Substitutions in a minibinder against an ABC transporter ATPase

The starting design is a 70-residue minibinder set against the ATPase component of an ABC-type Mn/Zn transport system from Bombilactobacillus. All structures and changes in binding described here are computed, not measured.

Target sequence: MKTPILIQAQNLRMQFDQQIVFQEVSFQIRQGDFFCIVGPNGSGKTTLIRLILGQMQPTAGQITRNLALDQMGYMPQFRNIATDYPLSTQAFIALKLIHNWQPWLTKTEKEQVATALQATRIWDKRKARLGRMSGGEKQRVYLAQAIVNQPQLLILDEPTASLDVHAKFQVMDVVQELNRAQTTVVFISHDPDLLAHYGTQQLDLTGGTK

Starting design: EEMSEEEKLKKALERLIAILIEFGPPAVKKKAKKLRKKMGYEDEEAEIDESEEADITDEVIEKIVKEYLQ

Computed backbone of the complex, before any changes:
């Protein structure tokens, strides 16, 4: 039995004004994949993420999504949250649920926040102020927010770029556990040690520019 | 059928207030309950303790709501 295709891209081209960011980009992402996107800064990694998320249309080619957009989670490469940021960890994670329009949190929503805290190994810090946490703890909180609504596909943009070796592997061990539990992962990183340790499929954007 | 931008902002503010009531520390909960009362809900009376939540103001709350509505 074939594993379902969640994202299929055929001959994508993206151009802003006169600058071609990439062209002739084709790939498939199947359910359960740990799919890596690699390339230098400026090769269009963020642009490709936006195409996958449906936030823009390609200049040419086709991209098909066989899942709803609300079944995707996205962890952008965040700048450091200031130390005076006012929200607790659990309040920050719950912000992902702000589009559920009832004026109270349901039991299910509270359970989703608790599950995300446990899955990312940050439960003991659930009441701590986010701004005062370590870089590695912050990254696990950002990951918890990205997964709180239990996405089918999770996109991670340089999730460990600012972390020391120990913290990098703590974050990536959580990501690997999610992938083993059937979450499809799209992973963007420049770190060769992480790509060698975790990556199983790669798309290299280095050759896509003209 | 499609909500106006003003309706979306009001609903998102109500949701953020609910999040802060559920998950905020005591001073933040008091602030959130007071804002909820101002919006026409009669749940509880809250006292303001500005020293306990100097970092969370109406302006900060509004900024967070607008950020997550995008």

The binder's first helix lays Ile19 and Phe23 on a hydrophobic target patch around Ala91, Ala94 and Leu105, while its Arg15 and Glu22 form salt bridges with target Glu109 and Lys110. Its third helix meets target Pro86, Leu87, Leu95 and Ile98. Each round alters the working design, meaning the best so far, and is judged against it.

Round 1. Does V28N make the binder stick better to the target? Result: Yes, it improves predicted binding. In the binder's second helix, valine has no steady target contact, whereas the amide of Asn28 hydrogen-bonds to the backbone of target Pro86. Binder Glu14 and Arg36 also gain contacts with target Pro103, so the benefit may extend beyond the new bond. V28N is carried forward.

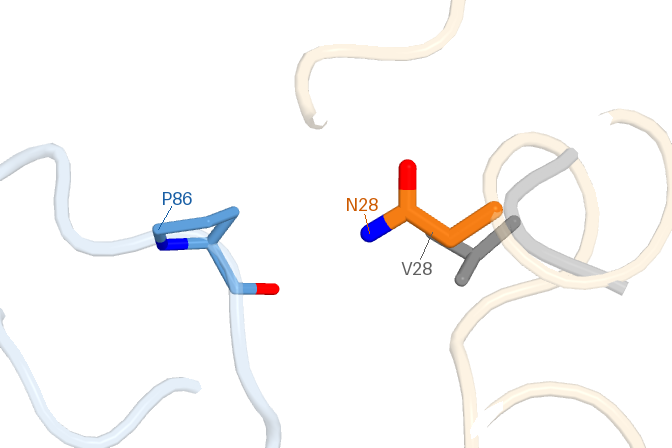
V28N beside target Pro86, with the old side chain gray, the new one orange and target residues blue. Each close-up shows one of several predicted models, with close polar atoms joined by dashes; a bond that most other predictions lack is treated as absent in the text.

Round 2. How do E22Q and R36H affect recognition of the target? Result: Predicted recognition suffers. Binder Gln22 still lies against target Leu105 and Lys110, but a hydrogen bond replaces the salt bridge to the lysine. Binder His36 keeps arginine's bond to the target Pro103 backbone, while Asn28 loses its bond to target Pro86. The missing charge is a plausible cause, though it is not tested alone. Neither substitution is kept.

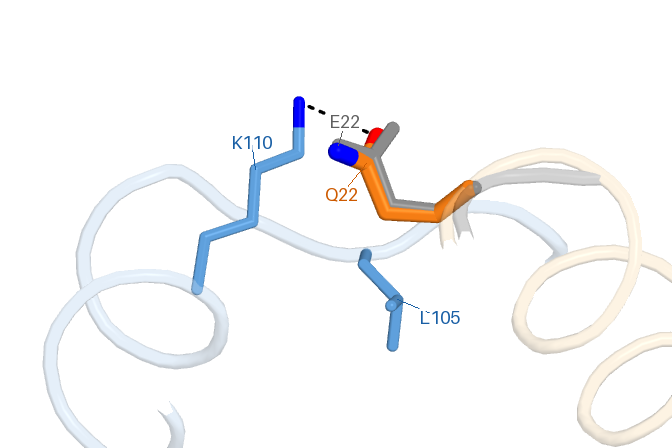
E22Q with target Leu105 and Lys110.

Round 3. True or false: the variant with E14Q, E22R, N28F and I56R should bind about as well as the working design? Result: False; it is predicted to bind far worse and is dropped. The original residues touch target Pro103, Leu105, Lys110 and Pro86, but the variant cannot be placed reliably. Binder Arg22 might repel target Lys110, and Phe28 cannot make asparagine's side-chain hydrogen bond.

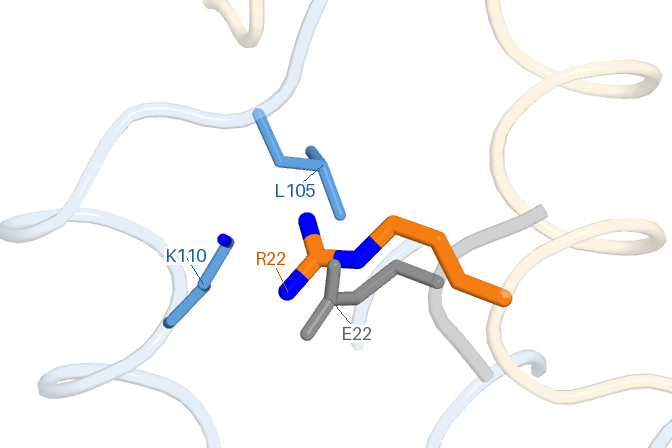
E22R laid onto the earlier design's pose, near target Leu105 and Lys110.

Round 4. Would ordering R15Y, F23S, Y41I and D55W together give me a better binder? Result: No, a far worse one is predicted, with no dependable binding position. The substitutions replace binder Arg15, which bonds to the backbone of target Leu97, Gln102 and Trp104, and the Phe23 ring on the hydrophobic patch. In the binder's loops, they remove Tyr41 from target Pro103 and the Asp55 charge from target Arg129. Any of these losses could matter, and the set is discarded.

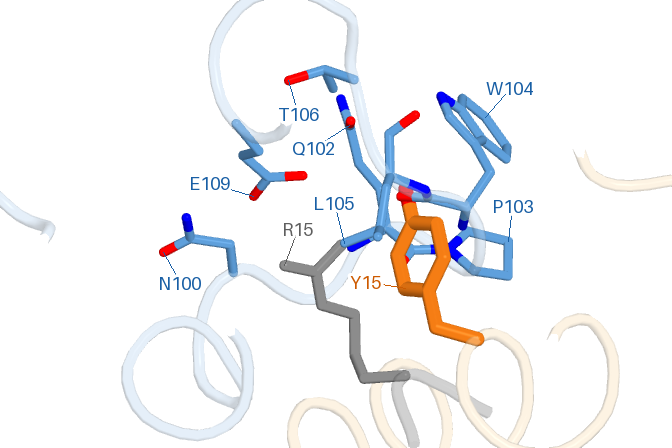
R15Y laid onto the earlier design's pose, among target residues including Gln102, Trp104 and Glu109.

Round 5. Does V65F leave binding intact? Result: No, it severely impairs modelled binding and is not kept. Val65, in the binder's third helix, only grazes target Ile98, and the variant's placement is uncertain. So faint a contact does not explain the loss; perhaps the large ring disturbs the binder's own packing.

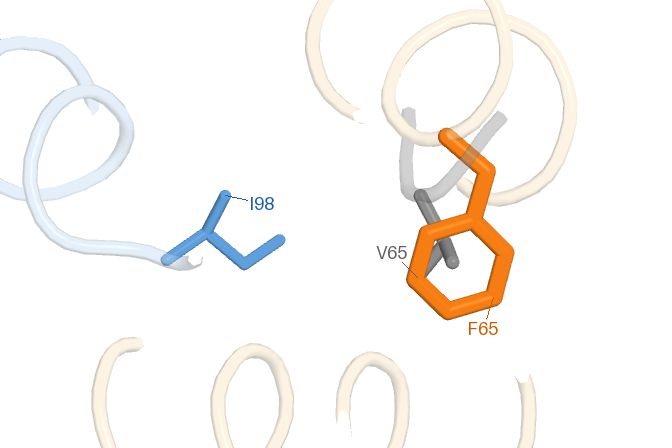
V65F near target Ile98.

Round 6. Does I64V give the binder a firmer hold? Result: No, it makes predicted binding much worse. Ile64 reaches from the binder's third helix to target Leu87 and Leu95, while valine, a carbon shorter, reaches only Leu95. The extra carbon probably helps fill the hydrophobic space between these leucines. Ile64 stays.

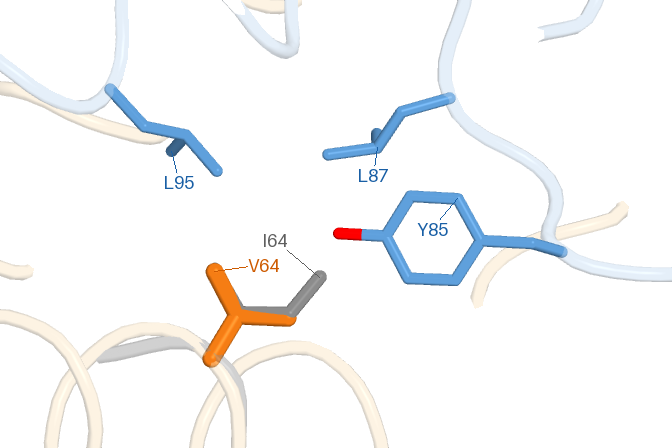
I64V with target Tyr85, Leu87 and Leu95.

Round 7. What do E14L, A46V, V60Q and Y68A do to recognition? Result: Predicted recognition improves. Binder Leu14 rests on target Pro103 as glutamate does, and loop position 46 remains without a steady contact. Binder Gln60 settles against target Pro86, which valine only skims. Binder Ala68 gives up tyrosine's contacts with target Leu95 and Gln145, but still touches Ile98 and keeps a backbone hydrogen bond to His99. The ring therefore seems dispensable in this combination. No single substitution can be credited, and all four are carried forward.

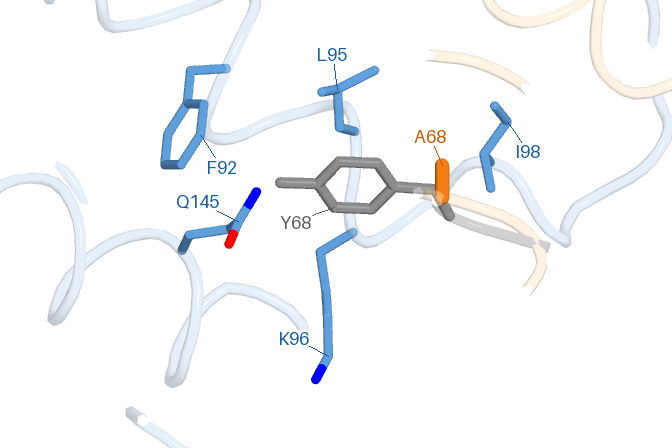
Y68A among target residues including Leu95, Ile98 and Gln145.

Round 8. True or false: the variant with K11D and R15N should match the working design? Result: False; its computed binding is far worse, and its position is unresolved. Binder Lys11 lies along target Trp101, and Arg15 ties the nearby target backbone to Glu109. Aspartate and asparagine probably lack the reach and positive charge for these roles. Both are dropped.

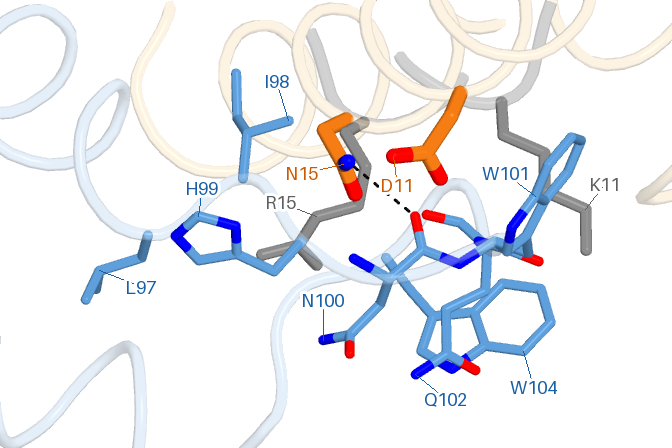
R15N and K11D near target Leu97, Ile98, Trp101, Gln102 and Trp104.

Round 9. Would I get a better binder by ordering I19L? Result: No, a worse one is predicted. Binder Leu19 keeps target Ala94, Leu95 and Leu105 but loses Ala91, and a new contact between binder Pro25 and target Arg129 does not compensate. Because the two side chains are the same size, the patch seems sensitive to where they branch. Ile19 stays.

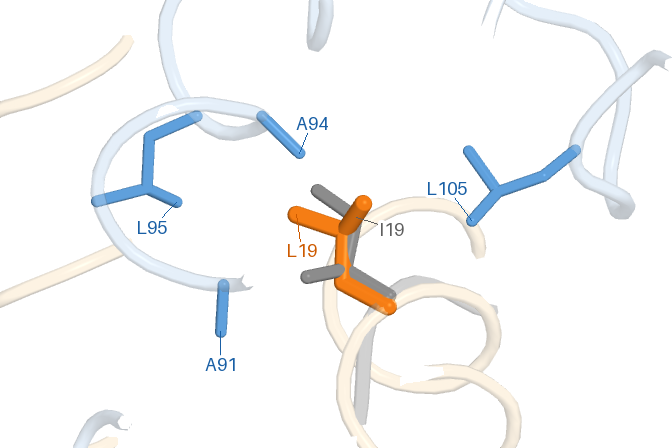
I19L with target Ala91, Ala94, Leu95 and Leu105.

Round 10. Does M3F leave binding intact? Result: Yes, predicted binding is essentially untouched. From the binder's opening loop, either side chain leans on target Trp101, suggesting that a ring adds little to what methionine already supplies. The working design retains Met3.

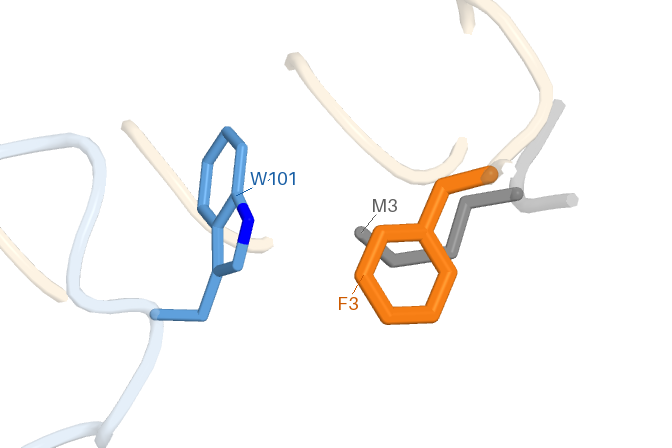
M3F beside target Trp101.

Round 11. Does F23I help the binder stick? Result: No, it makes predicted binding much worse. Binder Ile23 still touches target Gln90, Ala91 and Leu105 but misses Ala94 and Val113. It keeps the backbone hydrogen bond to target Ser88 and adds one to Gln90, while binder Pro25 comes against Ser88. These gains apparently cannot replace the ring's broad coverage, and the substitution is discarded.

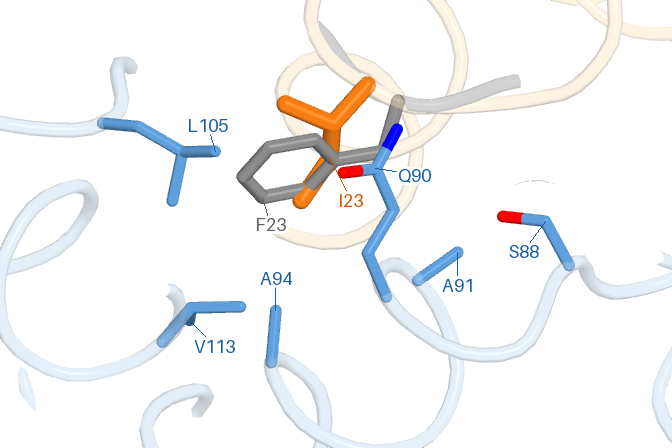
F23I with target Ser88, Gln90, Ala91, Ala94, Leu105 and Val113.

Round 12. How does L16F affect recognition? Result: Predicted recognition looks essentially the same. Leu16, in the binder's first helix, only brushes target Leu95, whereas phenylalanine presses against both Leu87 and Leu95. The contacts do not explain why this added packing brings no gain. Leu16 stays.

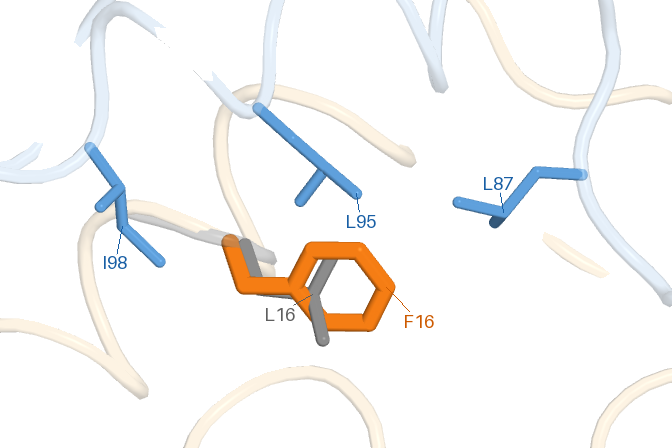
L16F with target Leu87, Leu95 and Ile98.

Round 13. True or false: the N28I variant and the working design are expected to bind about equally? Result: False; the variant is predicted to bind far worse, with no trustworthy placement. Binder Asn28 by now makes only glancing contact with target Pro86, so a lost hydrogen bond is an insufficient explanation. Since valine does less well than asparagine and isoleucine is bulkier still, this position may disfavor hydrophobic bulk. Asn28 stays.

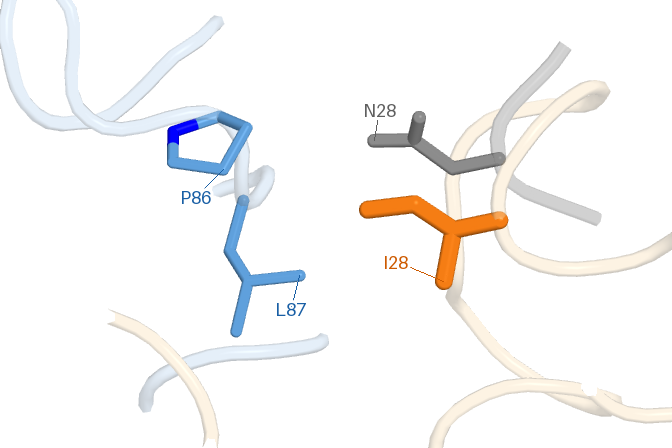
N28I near target Pro86 and Leu87.

Round 14. Would ordering K11E, L14F, Y41F and D55S give me a better binder? Result: No, a much worse one is predicted. Binder Glu11 still touches target Trp101, but binder Met3 and Arg15 lose their packing there. Binder Phe14 scarcely reaches target Pro103, and Phe41 no longer holds it. Binder Ser55 loses the salt bridge to target Arg129, although binder Ala54 gains a backbone hydrogen bond to it. The damage may be cumulative, and nothing is kept.

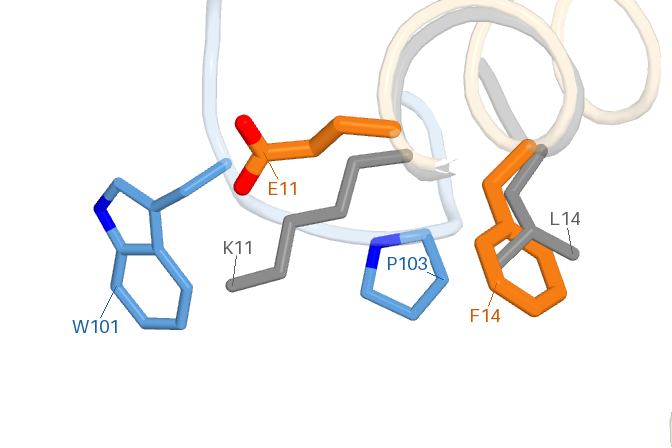
K11E and L14F with target Trp101 and Pro103.

Round 15. Do K8H, I19F, A68L and L69M leave binding intact? Result: No, they greatly impair predicted binding and are dropped. In the working design, Lys8 and Leu69 touch target Trp101, Ala68 meets target Ile98, and Ile19 sits on the hydrophobic patch. A ring at position 19 may crowd that patch, but with four changes and no reliable bound structure, the cause remains open.

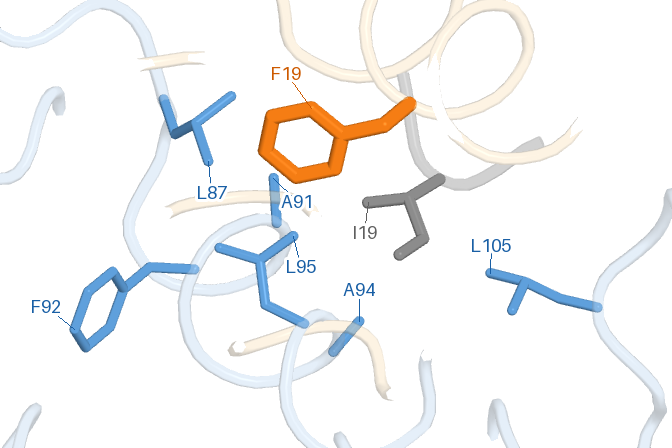
I19F laid onto the earlier design's pose, near target Ala91, Ala94, Leu95 and Leu105.

Round 16. Do I17G and F23Y make the binder stick better? Result: Yes, they improve predicted binding. Binder position 17 has no steady target contact before or after. Binder Tyr23 preserves the backbone hydrogen bond to target Ser88 and all of phenylalanine's packing, including Ala94 and Val113. The unchanged contacts do not reveal why the pair helps or which substitution is responsible. Both are carried forward.

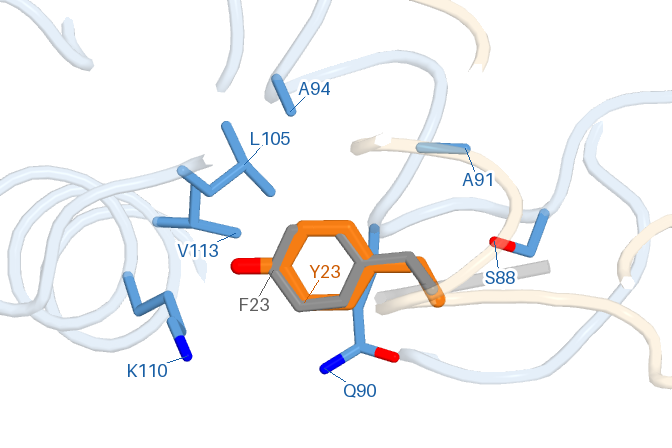
F23Y among target residues including Ser88, Ala94, Lys110 and Val113.

Round 17. What is the effect of K11R, R15G, I19L and L69K on recognition? Result: Predicted recognition suffers badly. Binder Gly15 loses arginine's bonds to the target backbone and Glu109, Leu19 again misses target Ala91, and Lys69 leaves target Trp101. Binder Tyr23 also loses target Ser88 and Val113. New bonds from binder Arg11 and Gln60 to the backbone of target Trp101 and Asp84 do not offset this. I19L is unfavorable alone, and removing Arg15 probably adds to the harm. None is kept.

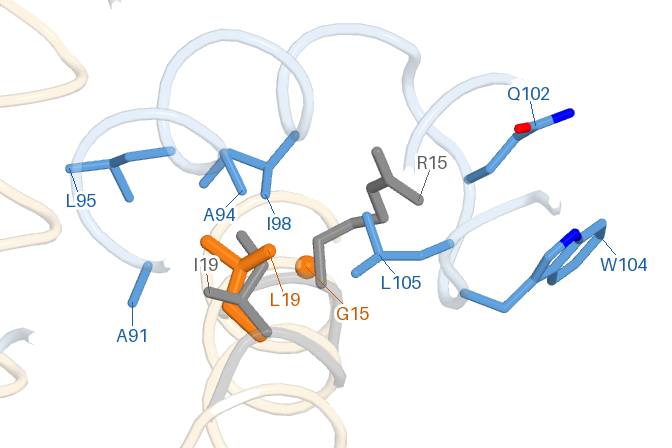
I19L and R15G near target Ala91, Leu95, Ile98, Gln102 and Trp104.

Round 18. True or false: the A18G variant should bind about as well as the working design? Result: True, they are predicted to bind about equally. The methyl group of binder Ala18 rests on target Trp104, while glycine merely skims Pro103. Binder Arg15 also stops packing against target Gln102. These contacts appear to contribute little, and Ala18 stays.

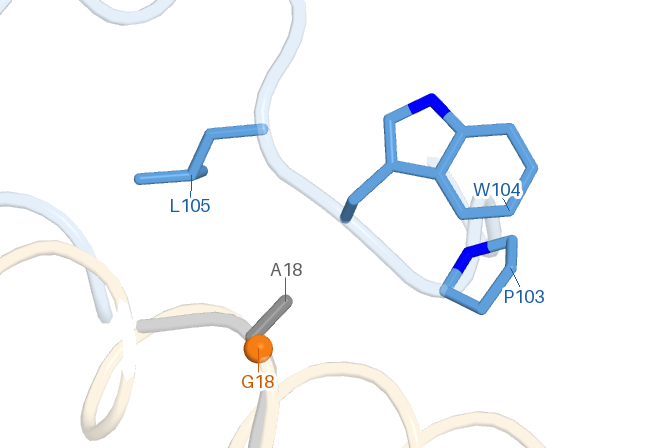
A18G with target Pro103, Trp104 and Leu105.

The best design overall comes from round 16 and carries E14L, I17G, F23Y, V28N, A46V, V60Q and Y68A. It is predicted to bind far better than the starting design, through a confidently modelled interface.

Final design: EEMSEEEKLKKALLRLGAILIEYGPPANKKKAKKLRKKMGYEDEEVEIDESEEADITDEQIEKIVKEALQ

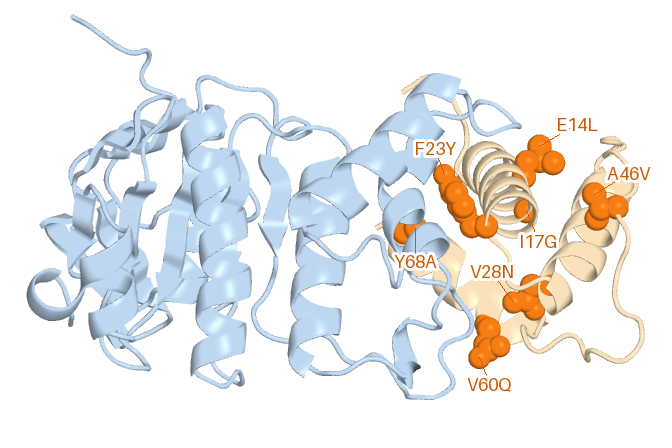
The final complex, with the target pale blue, the binder pale orange and side chains that differ from the start as orange spheres.

What does this target want from a binder? The predictions favor closely fitted hydrophobic side chains: an aromatic ring at binder position 23 that reaches target Ala94 and Val113, isoleucine at 19 against target Ala91, and isoleucine at 64 spanning target Leu87 and Leu95. They also favor small, polar asparagine at 28, near target Pro86.

Around this core, they favor keeping binder Arg15 for the target backbone and Glu109, Glu22 for target Lys110, and Asp55 for target Arg129, although that evidence comes from combined substitutions. Binder positions 3, 16 and 18 tolerate the changes tried. The predictions argue against shrinking or reshaping the core side chains, removing those charges, and placing bulky hydrophobic residues at binder positions 28 or 65.